Researcher: The surface this minibinder covers on YtxJ, a bacterial redox-active protein of the bacillithiol system, combines a helix bearing acidic and hydrophobic side chains with neighbouring loops.

The target is: MMKQMPNTLRPLRSITAFEKAIAESNEKVVLIFKHSNSCDLSAMALDEVTQHVEQASSLTIYYLITVQSERKVSNEVSERLCIPHATPQIILVRNGKALWSASHLQITRETLREAEATHTQTATVPNT

The starting binder, of 91 residues, is: SSMVAEIMKLIVKIIKAMESGNYELARELLKQLKRLLEQFSRDAGDNDRKRRFAERVSKVIDALDENLDRGERNDPEKLEEVIIKDFGEDD

Predicted complex (target, then binder):
């Protein structure tokens, strides 16, 4: 019987928390999801991301920004990572840089799995 | 998990079927979308936001019906642009 805490989509509520997420991206893949409470596409994307996180391995750290509540953090993410703002939007971060992002209709469990496989494999199996 | 999410997923599936030339699948999914919208509309009652969502979906259904009836002028990229515009970010 395995009773493992599921992976969680962690709220990202401050600039300090974002700095920590950037630092974490030196060790693990970090995914930052921008959600809007007033956006129908964002409701669809949230469902897809939530299902993905429930099934994902522990190799990725998942963050949620709800734009209506965390506008300053959302703006800082766009500025720091040089990714124009959109909702829904998900951004894959490694070593402090955005390596992949998707928005709107491109946010699916399939594209999330592919992006993680691509950028986790690159990081975990370097040349030896 | 929400009915809004399920409706939006079904719209995307229809567009993807049209992109792959699978128009019979697209028509079957469109029938499912019509039924799901009817259920959503019954559950919406007097909720303004839900009613406006249902109206936008109904417009998408009309556009999909027209494109599938003609059998030829399906530009999936334009359909995706309409979805992003009508259902996208408004924050």

Modeller: The structures and binding effects here are computed, and however plausible, none is measured. Each design is compared with its parent, the best design so far.

Researcher: What does G88M do?

Modeller: It comes out behind in the prediction. Gly88, in the binder's tail loop, grazes target Cys39 and Leu41. With methionine there is no reliable placement of the binder, perhaps because room is limited.

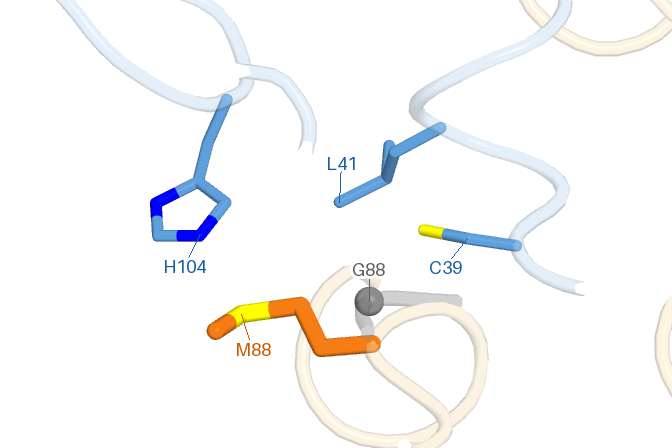
G88M beside target Cys39, Leu41 and His104, with the old residue gray, the new one orange and target residues blue. Each close-up shows one of several predicted models, with close polar atoms joined by dashes; the text counts only contacts that most of the models share.

Researcher: And D91N, at the tail's tip?

Modeller: It is predicted to be harmless, but is not kept. Asp91 rests against target Val67, forms a salt bridge with Arg71, and hydrogen-bonds to Arg71 and His85. Neutral asparagine only brushes the latter two, suggesting those bonds are dispensable.

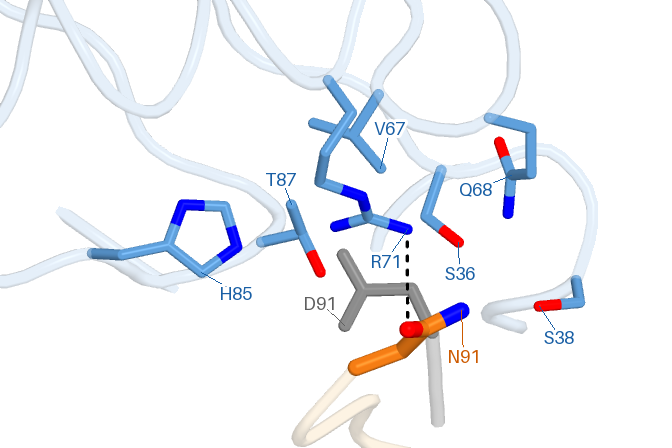
D91N with target Val67, Arg71 and His85.

Researcher: What about M8I/D90S?

Modeller: By the model, it is less likely to bind. In helix 1, Met8 contacts target Met44, and isoleucine adds Asp40 and Leu41. Binder position 90 has no lasting contact either way, but Asp91 loses target Val67 and its backbone bond to Arg71. Either substitution could be responsible.

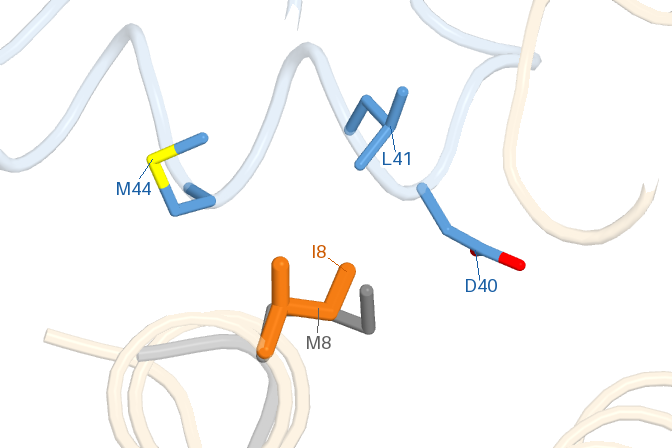
M8I with target Asp40, Leu41 and Met44.

Researcher: How does S1Y fare?

Modeller: It is predicted to be harmful. The binder's first residue skims target Asp47 as serine and finds no stable partner as tyrosine. So small a change hardly explains the result.

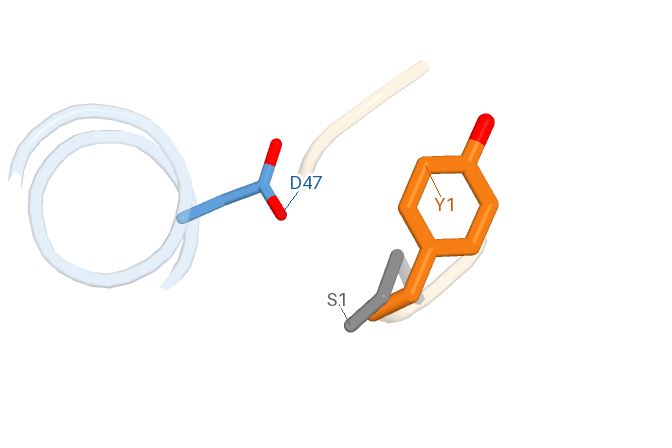
S1Y with target Asp47.

Researcher: And K9L/F87Y?

Modeller: That design falls far behind in the prediction, with no dependable docking. Lys9 in helix 1 lies against target Met44 and forms salt bridges with Asp47 and Glu48, which leucine cannot make. Phe87 in helix 4 meets target Asp40 and Leu41 through packing and backbone hydrogen bonds, where an added hydroxyl may fit poorly. The two effects cannot be separated.

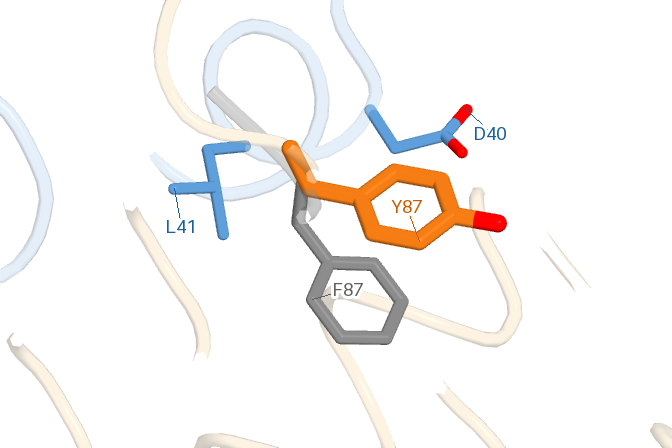
F87Y with target Asp40 and Leu41.

Researcher: What happens with F53L/D91E?

Modeller: The model makes it less likely to bind. Phe53 in helix 3 presses on target Asp40, which leucine scarcely reaches, and Glu91 keeps only a faint touch on target His85. Binder Ala5 also loses target Asp47, and binder Arg49 its hydrogen bond to the backbone of target Asn37.

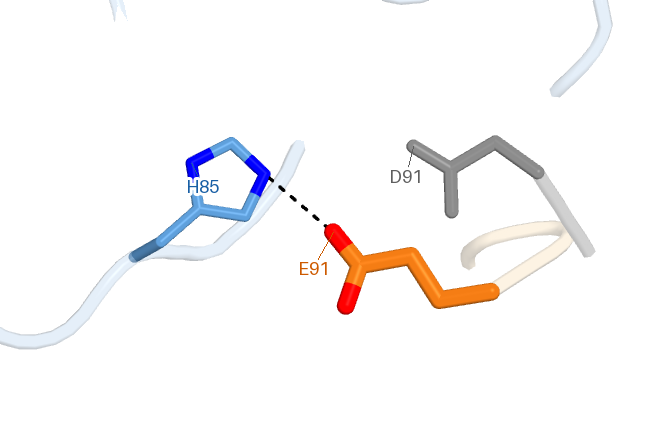
D91E near target His85, with the old binder overlaid on the new pose.

Researcher: And F53Y/G88I?

Modeller: It is predicted to be very harmful, leaving no convincing complex. It adds a hydroxyl to the ring beside target Asp40 and a branched side chain near Cys39 and Leu41. Crowding at either site is possible.

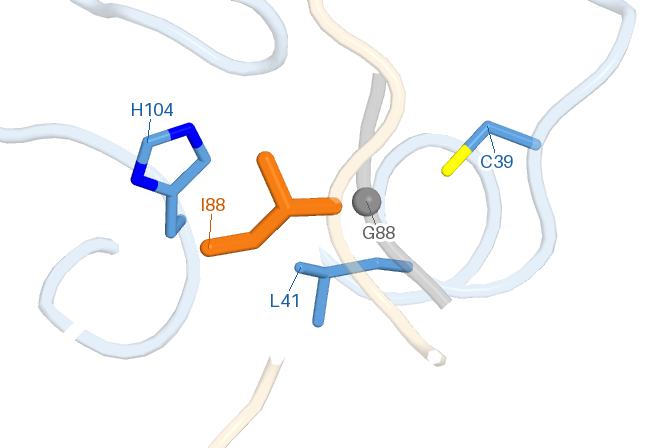
G88I with target Cys39, Leu41 and His104.

Researcher: What about G88I/D91Q?

Modeller: This comes out behind in the prediction. Ile88 settles against target Leu41 and His104, while Gln91 retains only the backbone bond to target Arg71. Binder Arg49 loses its salt bridge and Phe87 its backbone bond, both with target Asp40, and binder Ile84 leaves target His104. The new packing may displace existing contacts.

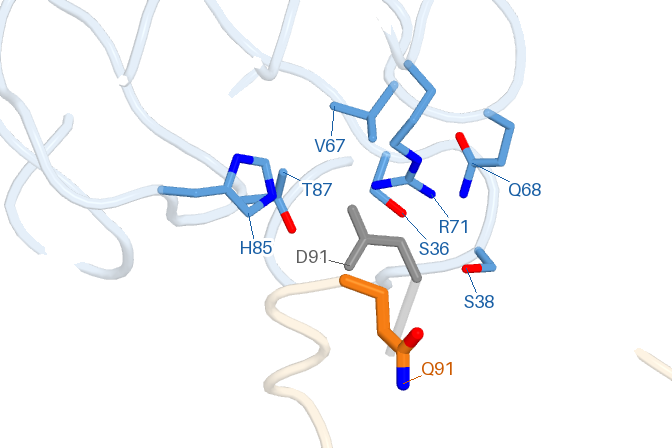
D91Q with target Val67, Arg71 and His85.

Researcher: How about I84V/D91E?

Modeller: It comes out level in the prediction, so the parent stays. In helix 4, the smaller valine keeps target His104 and trades Leu41 for Leu105. Glu91 preserves the salt bridge to target Arg71, and binder Asp90 gains target Ala86, Thr87 and His104, without net benefit.

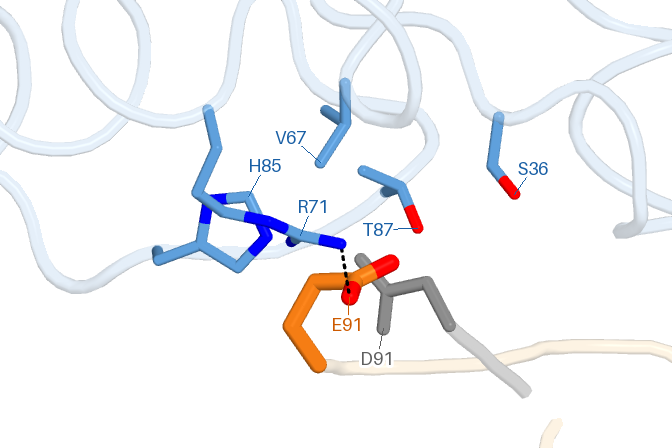
D91E near target Arg71 and His85, with the old binder overlaid on the new pose.

Researcher: And G88D?

Modeller: Binding is less likely, by the model, and the binder's placement becomes uncertain. Aspartate brings charge near target Cys39 and Leu41. Since methionine also falls behind here, glycine's small size or flexibility may be what matters.

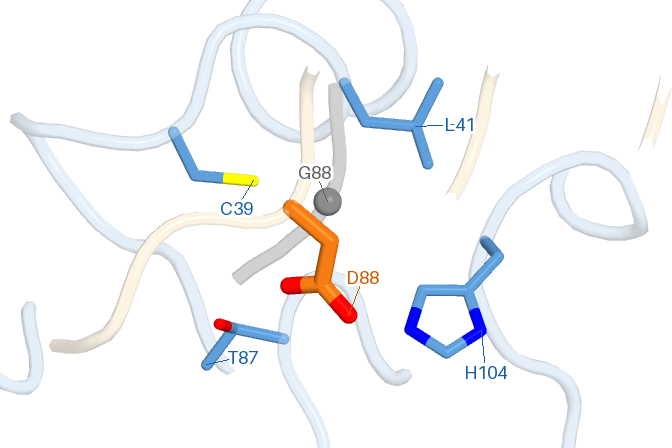
G88D with target Cys39, Leu41, Thr87 and His104.

Researcher: What does M8L do?

Modeller: It comes out ahead in the prediction and becomes the parent. Where methionine meets only target Met44, leucine also reaches Asp40 and Leu41, plausibly filling this largely hydrophobic patch better. Isoleucine reaches the same residues in M8I/D90S, so that design's setback may reflect its different branching or D90S.

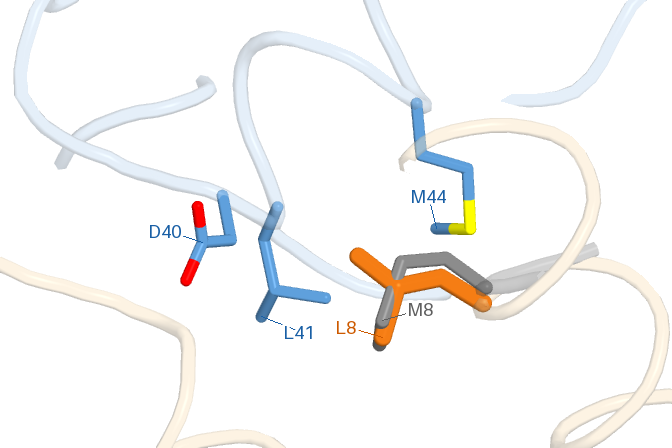
M8L with target Asp40, Leu41 and Met44.

Researcher: And L8A on that parent?

Modeller: It is far less likely to bind, by the model, and no trustworthy pose emerges. A lone methyl group probably cannot span target Asp40, Leu41 and Met44 as leucine does.

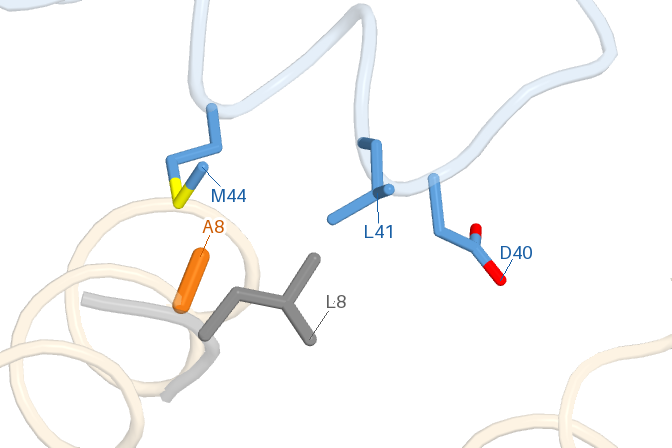
L8A overlaid on the earlier design's pose, with target Asp40, Leu41 and Met44.

Researcher: What about E80I?

Modeller: The prediction is about unchanged, and the parent stays. Both side chains lean from helix 4 onto target Leu105, so the charge seems unnecessary.

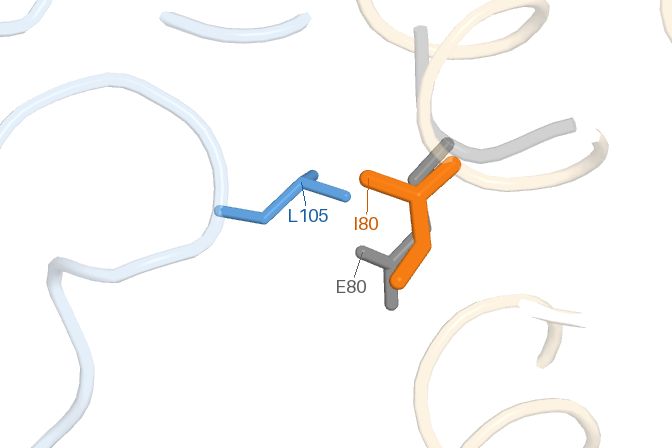
E80I with target Leu105.

Researcher: And R49S/E89K?

Modeller: The pair is predicted to be harmless, though it is not carried forward. Serine in helix 3 gives up arginine's contact with target Ser38 and salt bridge to Asp40. The tail may compensate with hydrogen bonds: Lys89's backbone to target Thr87, Asp90 to target His104, and Asp91 to target Ser36.

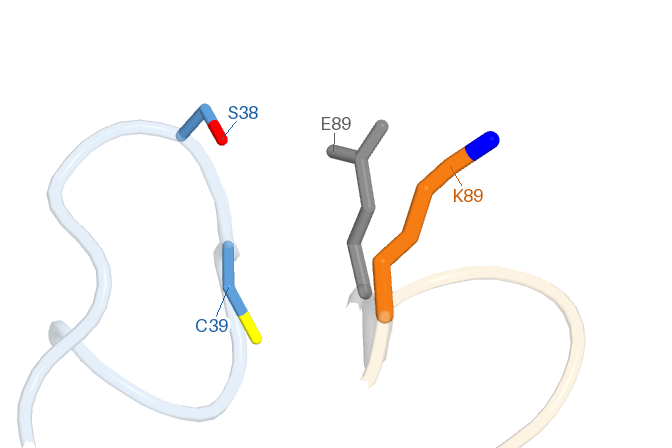
E89K with target Ser38 and Cys39.

Researcher: How does V4P fare?

Modeller: It roughly ties in the prediction and is not kept. Val4 rests on target Asp40, while proline makes no steady contact. Proline is often tolerated in a helix's first turn, which may apply here in helix 1.

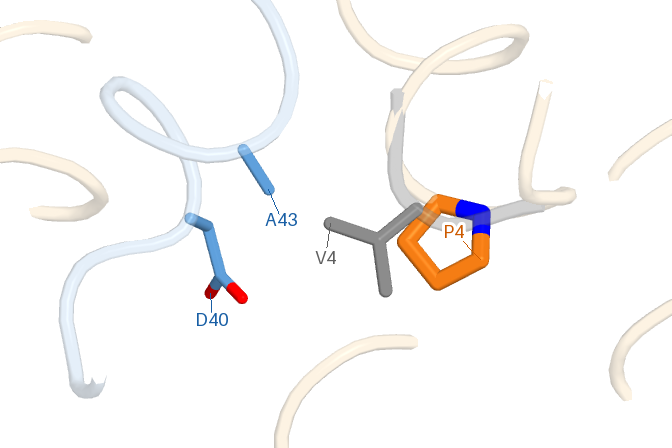
V4P with target Asp40 and Ala43.

Researcher: What about E80W/I83F?

Modeller: Together they are predicted to be harmful. Trp80 keeps target Leu105, and Phe83 adds it to isoleucine's contact with target Leu41, but binder Ile84 loses target His104. Two bulky rings may shift helix 4.

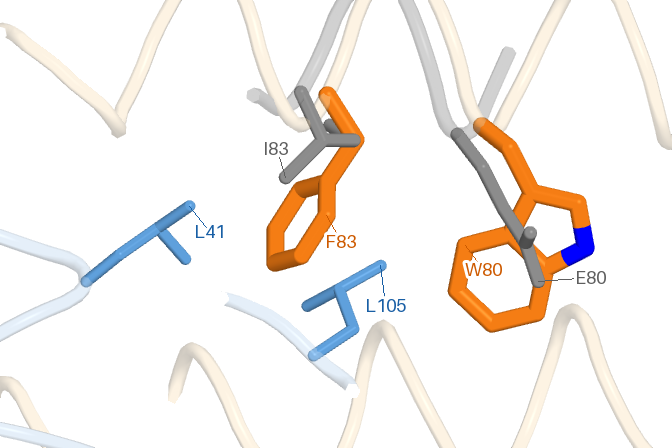
E80W/I83F with target Leu41 and Leu105.

Researcher: And A5V/K16F?

Modeller: This pair is predicted to be helpful and is carried forward. Valine extends alanine's contact with target Asp47 to Ala43 and Met44. Lys16 has no stable partner, whereas phenylalanine lies against target Leu105 and Gln106. Broader nonpolar packing along helix 1 apparently outweighs binder Leu8 losing target Leu41, and binder Arg49 and Phe53 losing target Asp40. Neither substitution can be credited alone.

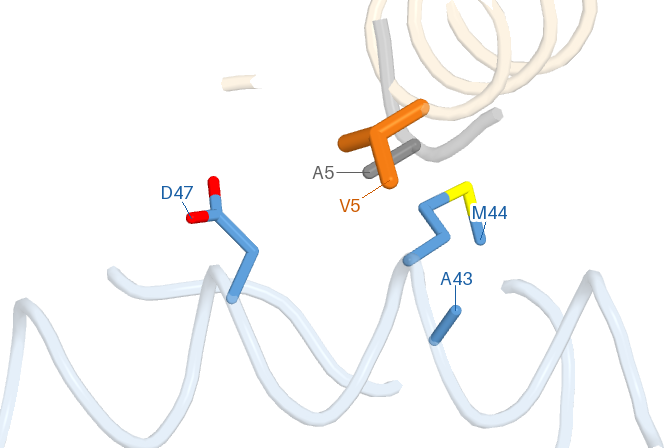
A5V with target Ala43, Met44 and Asp47.

Researcher: What does V4N/L8Y do?

Modeller: It lands far behind in the prediction, without a credible docked arrangement. Binder Val4 now only grazes target Asp40, while binder Leu8 sits against Asp40 and Met44. Given the tolerance of V4P, an oversized tyrosine is the likelier cause, though it is not isolated.

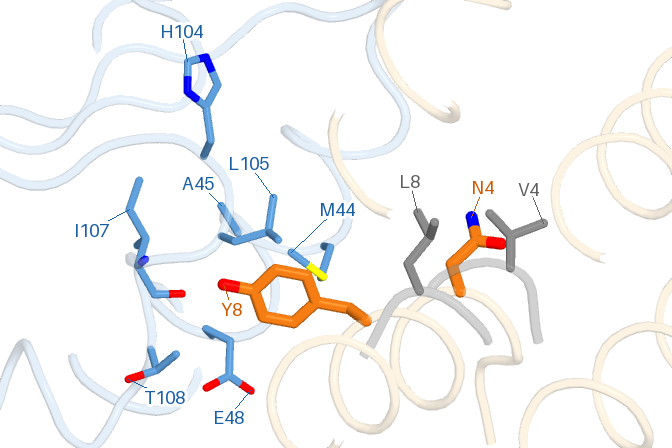
V4N/L8Y overlaid on the earlier design's pose, with target Met44, Glu48, His104 and Leu105.

Researcher: Which design is best overall?

Modeller: A5V/M8L/K16F, which comes out far ahead of the start in the prediction, with moderate confidence in its interface.

Its sequence is: SSMVVEILKLIVKIIFAMESGNYELARELLKQLKRLLEQFSRDAGDNDRKRRFAERVSKVIDALDENLDRGERNDPEKLEEVIIKDFGEDD

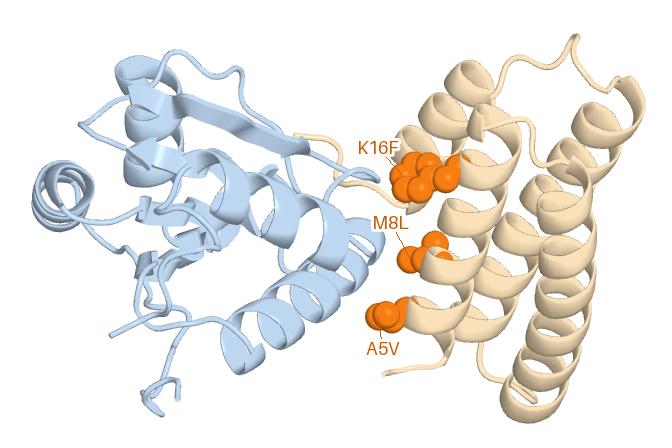
The final complex, with the target pale blue, the binder pale orange and the A5V/M8L/K16F side chains as orange spheres.

Researcher: So what does this target want from a binder?

Modeller: The predictions favor a well-fitted hydrophobic face over target Leu41, Met44 and Leu105. On binder helix 1, that means leucine at 8 and the Val5 and Phe16 pair, alongside Val12, with positive Lys9 meeting target Asp47 and Glu48. On helix 4, Ile83 and Ile84 cover target Leu41, His104 and Leu105, while Phe87 packs and makes backbone bonds at target Asp40 and Leu41.

They favor keeping binder Gly88, and avoiding alanine and probably tyrosine at 8, tyrosine at 1, paired aromatics at 80 and 83, and K9L/F87Y. Both designs replacing binder Phe53 also fall behind, though each carries another substitution. The salt bridges from binder positions 49 and 91 appear expendable, and extra contacts alone do not ensure better predicted binding.